The target was a DUF933 domain-containing protein from an unclassified Thermotoga, with the sequence: MKLEEELKFLPEEEAEVFRREYNLFGDKRKEFFEKVLKLLNLIRFLTATQNEARSWTIKKGSTAYEAAGLIHSDIQKGFIKVEVIPFERYVEFGSLKKAREAGAVETHGKDYIVREGDVIHFLFRA

The starting binder was a 112-residue nanobody (VHH), with the sequence: EVQLVESGGGLVQAGGSLRLSCVASGITDGLEYMAWYRQPPGNERDWVATIDDDGTDYADSVKGRFTVSRDNAKNTLYLQMNSLEPEDTATYYCWDGYNLIWGQGTLVTVSS

Predicted structure:
């Protein structure tokens, strides 16, 4: 199911809240939530490792550098670059490696403006 | 679960060579962004070398002496260390920058 694929990128607590609301209101609830984010001038992006996937909420217009700081100050401090792919393209390939081999991954610096639905991998000097 | 295990450390005389290995287990996509760090006794952890699909990069203190390489078929990262100096004495750590996992470290001691 399309909703369950989206939910696996969220912390389980958030995924449970979305799952509960979706069951009560169906597709209209998802559309409503997205409209609320737009009204609040917020966007979501995702991070994923082999072990964990998470979503993050940040102001529309935020840079990759600011997004790194939201996640952890060490990522921001040691920032090198980001690799970015839209979530929909990410799920088509099933992994960042496959997406990179297909040429679907963009590389950007700290001034990249994060977009709704970006899957972002932060490369940094730890 | 991704795990990194370093090996190949030991005692070596100045001017000697060592080859460190880092074996990754649980990797499904290969070694995409890997690095070596080292922590000299009583000091902070320092970056040594990085390897990714675009190439390699080295700290100035090791350029020309150290070579990082990888074998994705074996899920193994290597650090060839030549012309070792006493200042290279440290615990060397492997780091996976995509999965954000550290190895346990392997001690290298370079004697005068």
């Amino acid at each position: 199911m399309k909703l369950e694929e989206e939910l696996k990128f969220l912390p389980e607590e958030e995924a449970e809240v979305f799952r509960r609301e979706y069951n009560l209101f169906g597709d209209k609830r998802k559309e409503f939530f997205e409209k609320v984010l737009k009204l609040l001038n917020l966007i979501r992006f995702l991070t994923a490792t082999q072990n964990e996937a998470r979503s993050w909420t940040i102001k529309k217009g935020s840079t990759a550098y600011e997004a790194a700081g939201l996640i952890h100050s060490d990522i921001q401090k040691g920032f090198i670059k980001v690799e970015v792919i839209p979530f929909e393209r990410y799920v088509e390939f099933g992994s960042l490696k496959k997406a990179r081999e297909a040429g679907a991954v963009e590389t950007h610096g700290k001034d990249y403006i994060v977009r709704e639905g970006d899957v972002i991998h932060f490369l940094f000097r730890a | 679960e991704v795990q990194l295990v370093e090996s190949g450390g030991g005692l070596v005389q100045a001017g000697g060579s060592l080859r460190l290995s880092c074996v990754a287990s649980g990797i499904t996509d290969g070694l995409e962004y890997m690095a070596w760090y080292r922590q000299p006794p009583g000091n902070e952890r320092d970056w040594v070398a990085t390897i990714d699909d675009d190439g390699t990069d080295y700290a100035d203190s090791v350029k020309g002496r150290f070579t990082v390489s990888r074998d994705n078929a074996k899920n193994t990262l290597y650090l060839q260390m030549n012309s070792l100096e006493p200042e290279d004495t440290a615990t060397y750590y492997c780091w996976d920058g995509y999965n954000l996992i550290w190895g346990q470290g392997t001690l290298v001691t370079v004697s005068s």

Residues are numbered sequentially along each chain, not by an antibody scheme. None of these nanobodies was made or assayed; all structures and binding effects are computed predictions.

The site combined target strands (including K81, E83 and H121 to F124), helical residues (L96, K97, R100) and loop residues (Q50, R125, A126). In the starting model, the nanobody's CDR1 reached Q50, K97, R100 and L123, while CDR2 formed a salt bridge with K81. CDR3 lay over H121 and F124, and framework aromatics met R125 and A126 at the end of the target chain.

In round 1, the CDR1 mutation T28->N appeared to leave predicted affinity higher. Threonine had rested against target Q50 and hydrogen-bonded to it through both backbone and side chain. Asparagine kept the packing and the backbone bond only, and binder Y98 lost its contact with target E83. These losses did not explain the gain. The variant became the baseline.

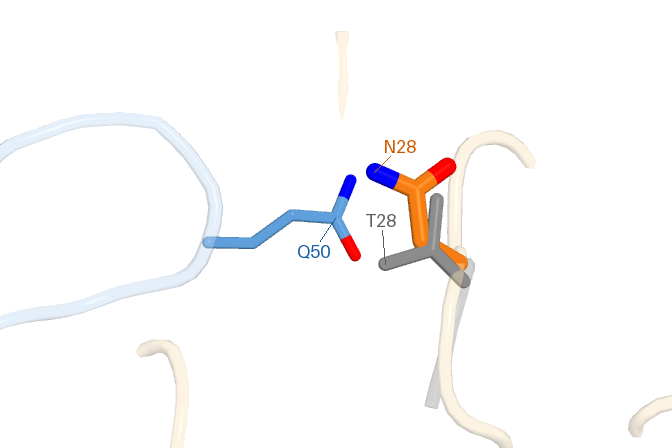
T28->N beside target Q50, with the old side chain in gray, the new one in orange and the target's residues in blue. These views use one predicted model apiece and draw its polar contacts as dashes; the discussion ignores those that don't recur across predictions.

Under Y98->H in round 2, predicted affinity fell sharply. This CDR3 tyrosine had been lodged against target L96 and H121. The variant could not be placed reliably on the target, so its contacts were unknown, but a smaller, more polar ring may have covered that partly hydrophobic patch poorly. Y98 was retained.

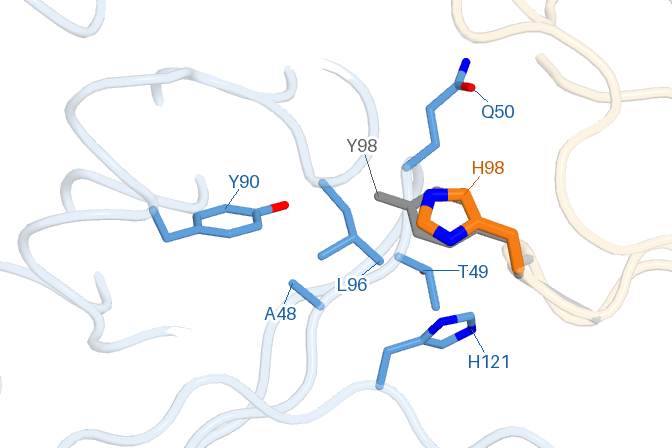
Y98->H with target A48, T49, Q50, Y90, L96 and H121.

Computed affinity after W95->F, in round 3, stood far below that of the baseline. The CDR3 tryptophan had lain against target F124 and A126, and no dependable arrangement emerged with phenylalanine. An aromatic ring alone was apparently insufficient, which suggested that the size or shape of the indole mattered.

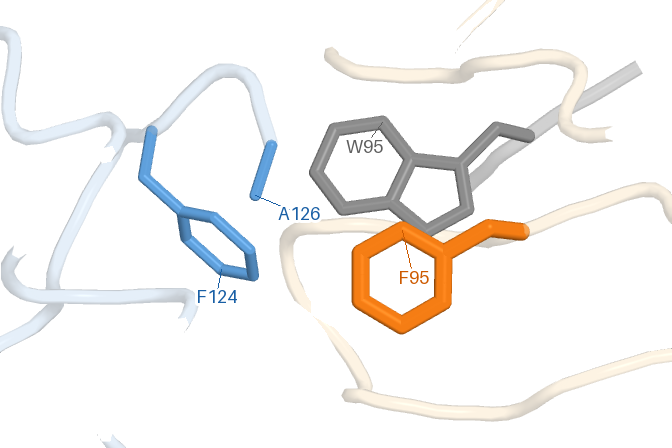
W95->F with target F124 and A126.

For the Y33->R variant of round 4, binding was expected to be much weaker than the baseline's. Y33, in CDR1, had leaned on target L123, whereas the variant's position on the target was uncertain. Arginine replaced a flat ring with a flexible, positively charged chain, plausibly a poor match for a leucine surface in a site already bearing K81 and R100.

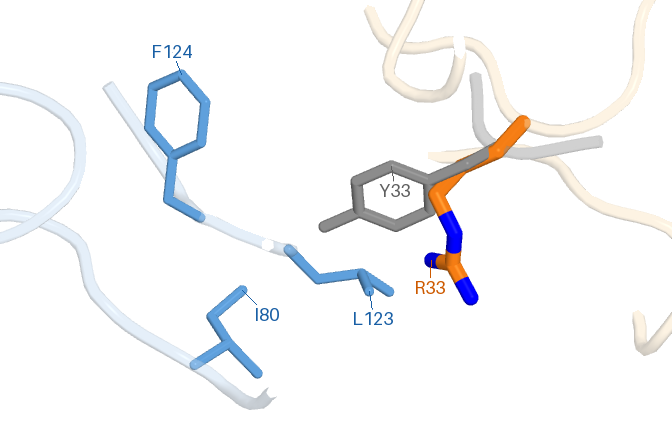
Y33->R with target I80, L123 and F124.

Introduced into the baseline in round 5, G97->N produced a gain in predicted binding. The CDR3 glycine had offered only a backbone hydrogen bond to target H121. Asparagine hydrogen-bonded to H121 and to the backbone of F122 and F124, and it fitted against L123 and F124. Binder Y33 also gained hydrogen bonds to target E83 and R100. A short amide both donates and accepts hydrogen bonds, which probably suited the exposed backbone of this strand. N97 was carried forward with N28.

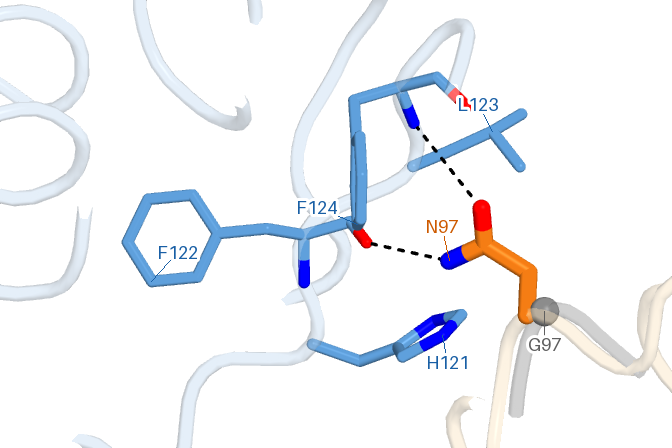
G97->N along target H121, F122, L123 and F124.

Round 6 assessed N99->L, and the variant was predicted to bind far less strongly than the baseline. This CDR3 asparagine had hydrogen-bonded to the backbone of target Q50, which leucine could only press against. Binder N97 also lost its bond to H121, and binder D53 its salt bridge with R100. A new hydrogen bond from binder D29 to target S95 evidently did not compensate, suggesting that the polar link at position 99 helped hold the loop in place.

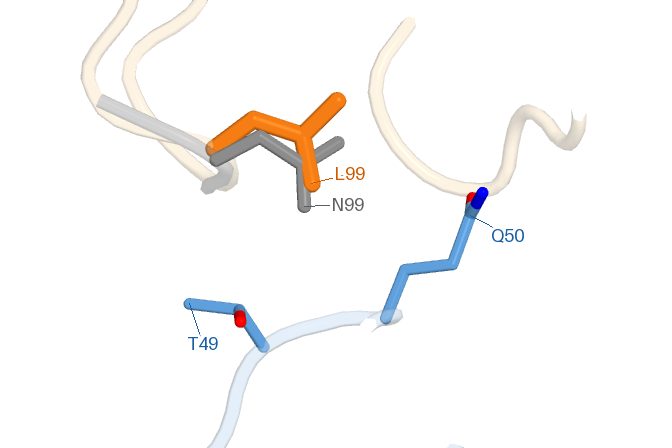
N99->L with target T49 and Q50.

In round 7, I27->S seemed to leave modelled affinity lower. Both the old and the new CDR1 residue merely grazed target Q50, so direct contacts did not account for the loss. Isoleucine may have supported the shape of the loop.

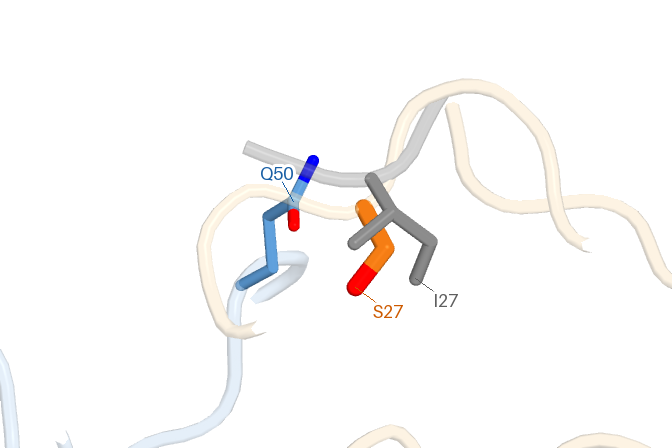
I27->S with target Q50.

Under N97->W in round 8, computed affinity dropped steeply. No trustworthy model of the complex was obtained. The bulky indole probably could not fit where asparagine had lain along target H121 to F124, nor reproduce the amide's hydrogen bonding.

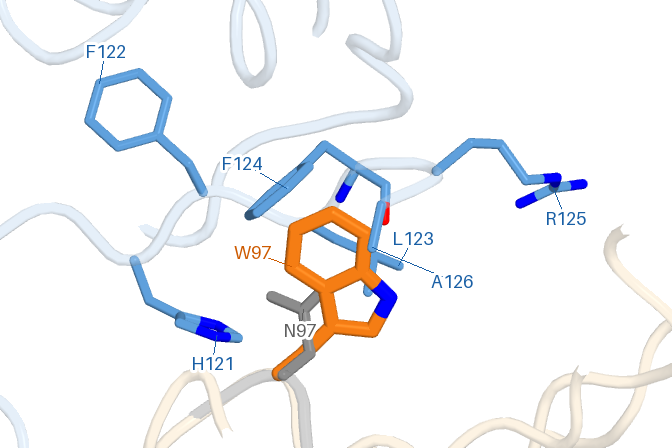
N97->W laid onto the earlier design's pose, with target H121 through A126.

Predicted affinity after N97->E, in round 9, was far below the baseline's. Glutamate still lay against target L123 and F124 and bonded to the F124 backbone, but the bonds to H121 and the F122 backbone were gone. Its longer side chain ends in a charged carboxylate that cannot donate hydrogen bonds and is costly to bury, which likely contributed.

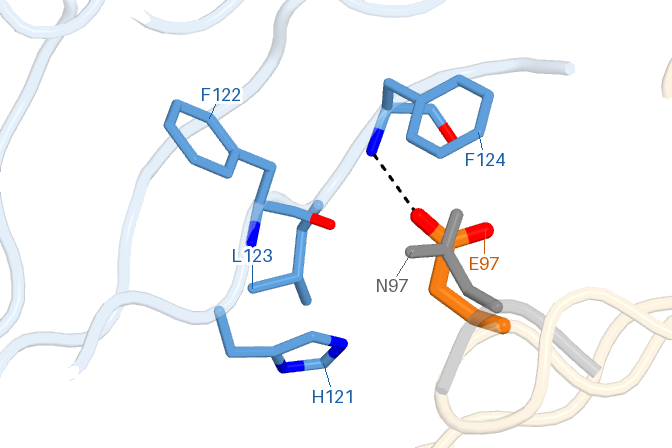
N97->E along target H121, F122, L123 and F124.

The I27->P variant of round 10 was expected to bind much more weakly than the baseline. Proline lost isoleucine's faint contact with target Q50, and its neighbors G26 and N28 lost their backbone hydrogen bonds to that residue. Binder D53 gained a salt bridge with target K81, but binder E32 and D53 came near the like charges of target E101 and E83, respectively. The constrained proline backbone probably distorted CDR1.

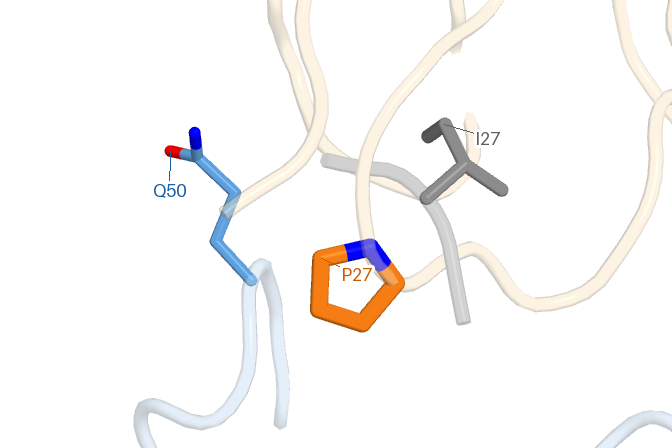
I27->P with target Q50.

Placed in the baseline in round 11, Y33->L produced a large loss in modelled binding. The tyrosine had by then been hydrogen-bonding to target E83 and R100 while sitting against them and H121. Leucine touched H121 and L123 but made no polar contacts. Together with the arginine result, this implied that the position needed a ring and hydroxyl, with hydrophobicity alone falling short.

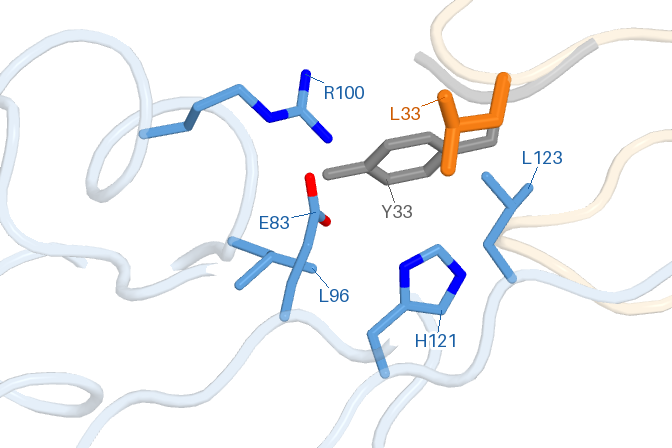
Y33->L with target E83, L96, R100, H121 and L123.

Round 12 examined N99->S, which was computed to bind less strongly than the baseline. Serine made no lasting contact with the target, probably being too short to reach the Q50 backbone as asparagine had. Binder E32 and D53 lost their salt bridges with target R100, and D53 instead paired with K81, close to the like-charged E83. Polarity alone did not seem to be enough.

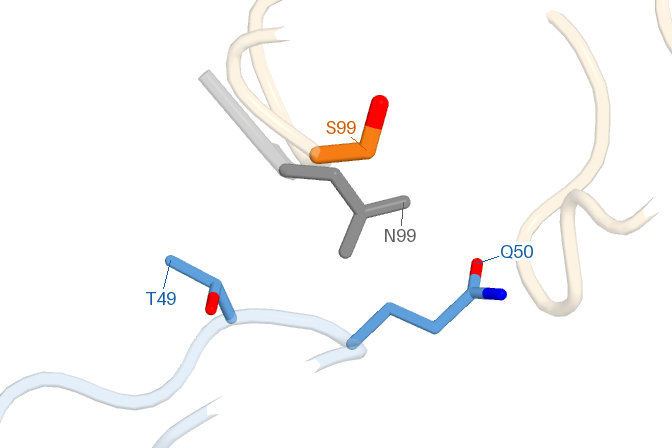
N99->S with target T49 and Q50.

In round 13, W95->M appeared to lower predicted affinity. Methionine only brushed target F124 and gave up tryptophan's contact with A126, while binder N97 lost its bonds to H121 and the F122 backbone. The indole may therefore have both covered the target and braced CDR3. The contacts did not reveal why methionine cost less than phenylalanine had.

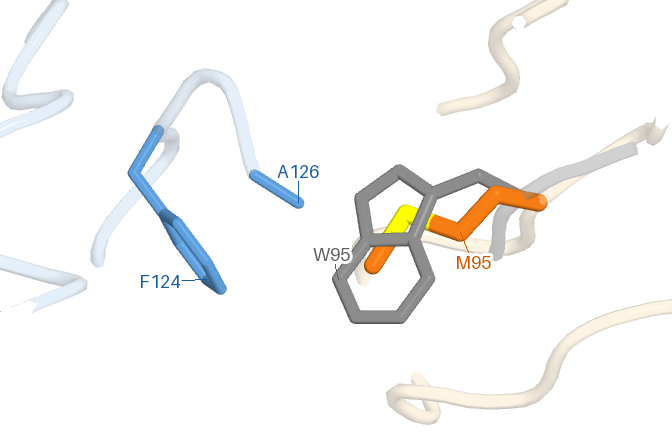
W95->M with target F124 and A126.

Under N97->Q in round 14, modelled affinity went down. Glutamine kept the packing against target L123 and F124 and the bond to the F122 backbone, but not the bonds to H121 and the F124 backbone. Its extra methylene probably put the amide out of register with the strand. The loss was milder than with glutamate or tryptophan, consistent with a preference for a compact, neutral amide.

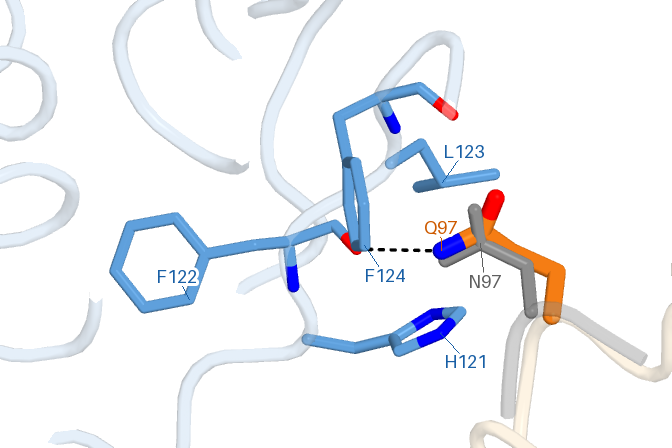
N97->Q along target H121, F122, L123 and F124.

Computed affinity after N28->Y, in round 15, stood below that of the baseline. Asparagine had held target Q50 through packing and a backbone hydrogen bond, whereas tyrosine scarcely reached it. Binder G26 also lost its bond to Q50, and binder N97 its contact with L123. The large ring may have displaced a loop that had accommodated both threonine and asparagine.

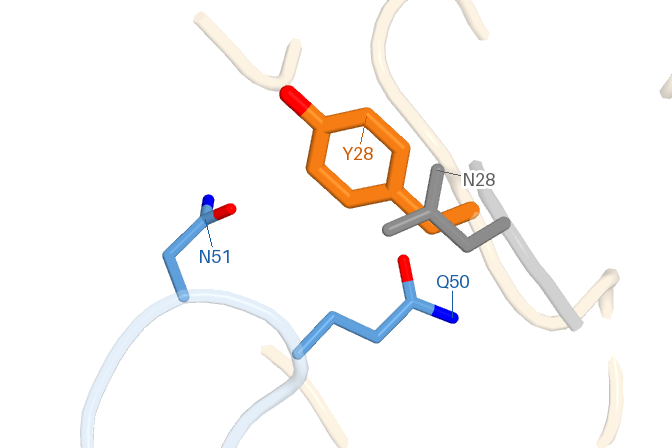
N28->Y with target Q50 and N51.

For the D53->H variant of round 16, binding was expected to be stronger than the baseline's. The CDR2 aspartate had formed a salt bridge with target R100, and histidine stayed against that residue without the charge pairing. Binder Y33 shifted its packing from R100 to L96, and binder N97 lost its side-chain bond to H121. An imidazole can stack against arginine and may be cheaper to desolvate than a carboxylate, although the contacts alone did not establish the cause. The mutation was kept.

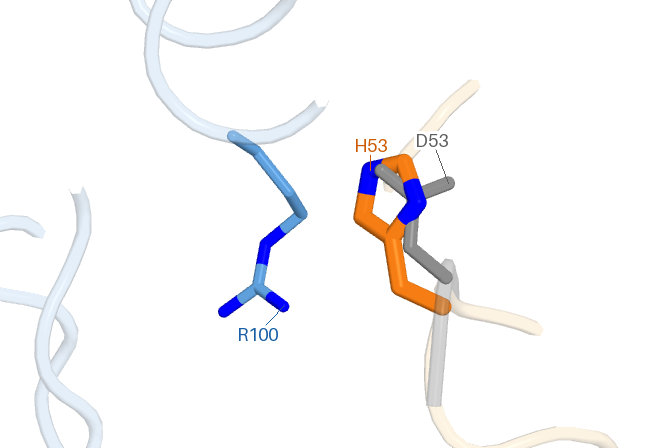
D53->H with target R100.

The best design overall carried T28->N/D53->H/G97->N and was predicted to bind far more strongly than the starting nanobody, with a confidently modelled interface. Its sequence was: EVQLVESGGGLVQAGGSLRLSCVASGINDGLEYMAWYRQPPGNERDWVATIDHDGTDYADSVKGRFTVSRDNAKNTLYLQMNSLEPEDTATYYCWDNYNLIWGQGTLVTVSS

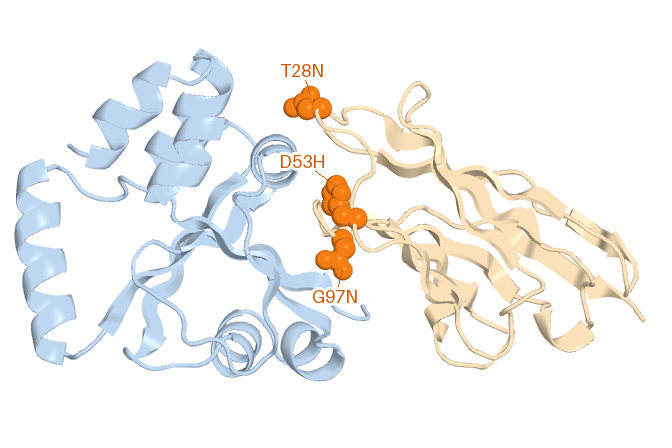
The whole final complex, with the target in pale blue, the binder in pale orange and the side chains that differ from the start as orange spheres.

Taken together, the predictions favored a binder whose CDR3 fitted closely along target H121 to A126. That meant a short, neutral amide at binder position 97 to bond with the strand backbone, tryptophan at 95 to cover F124 and A126, and tyrosines at 33 and 98 against L96 and H121, with Y33 also bonding to E83. Target Q50 provided another anchor, best engaged by asparagine at 99 and by the backbone of a CDR1 carrying isoleucine at 27 and asparagine at 28. Histidine was preferred to aspartate at 53, beside target R100. The final model also paired binder D52 and D54 with target K81, and set binder Y37, W47, L100 and W102 against the end of the target chain, but those positions were never varied.

The predictions disfavored longer, bulkier or charged replacements for N97, smaller side chains at 95 and 98, and arginine or leucine at 33. They also argued against loosening the hold on target Q50, whether by a nonpolar or shortened side chain at 99, a large ring at 28 or proline at 27, where serine was unfavorable too.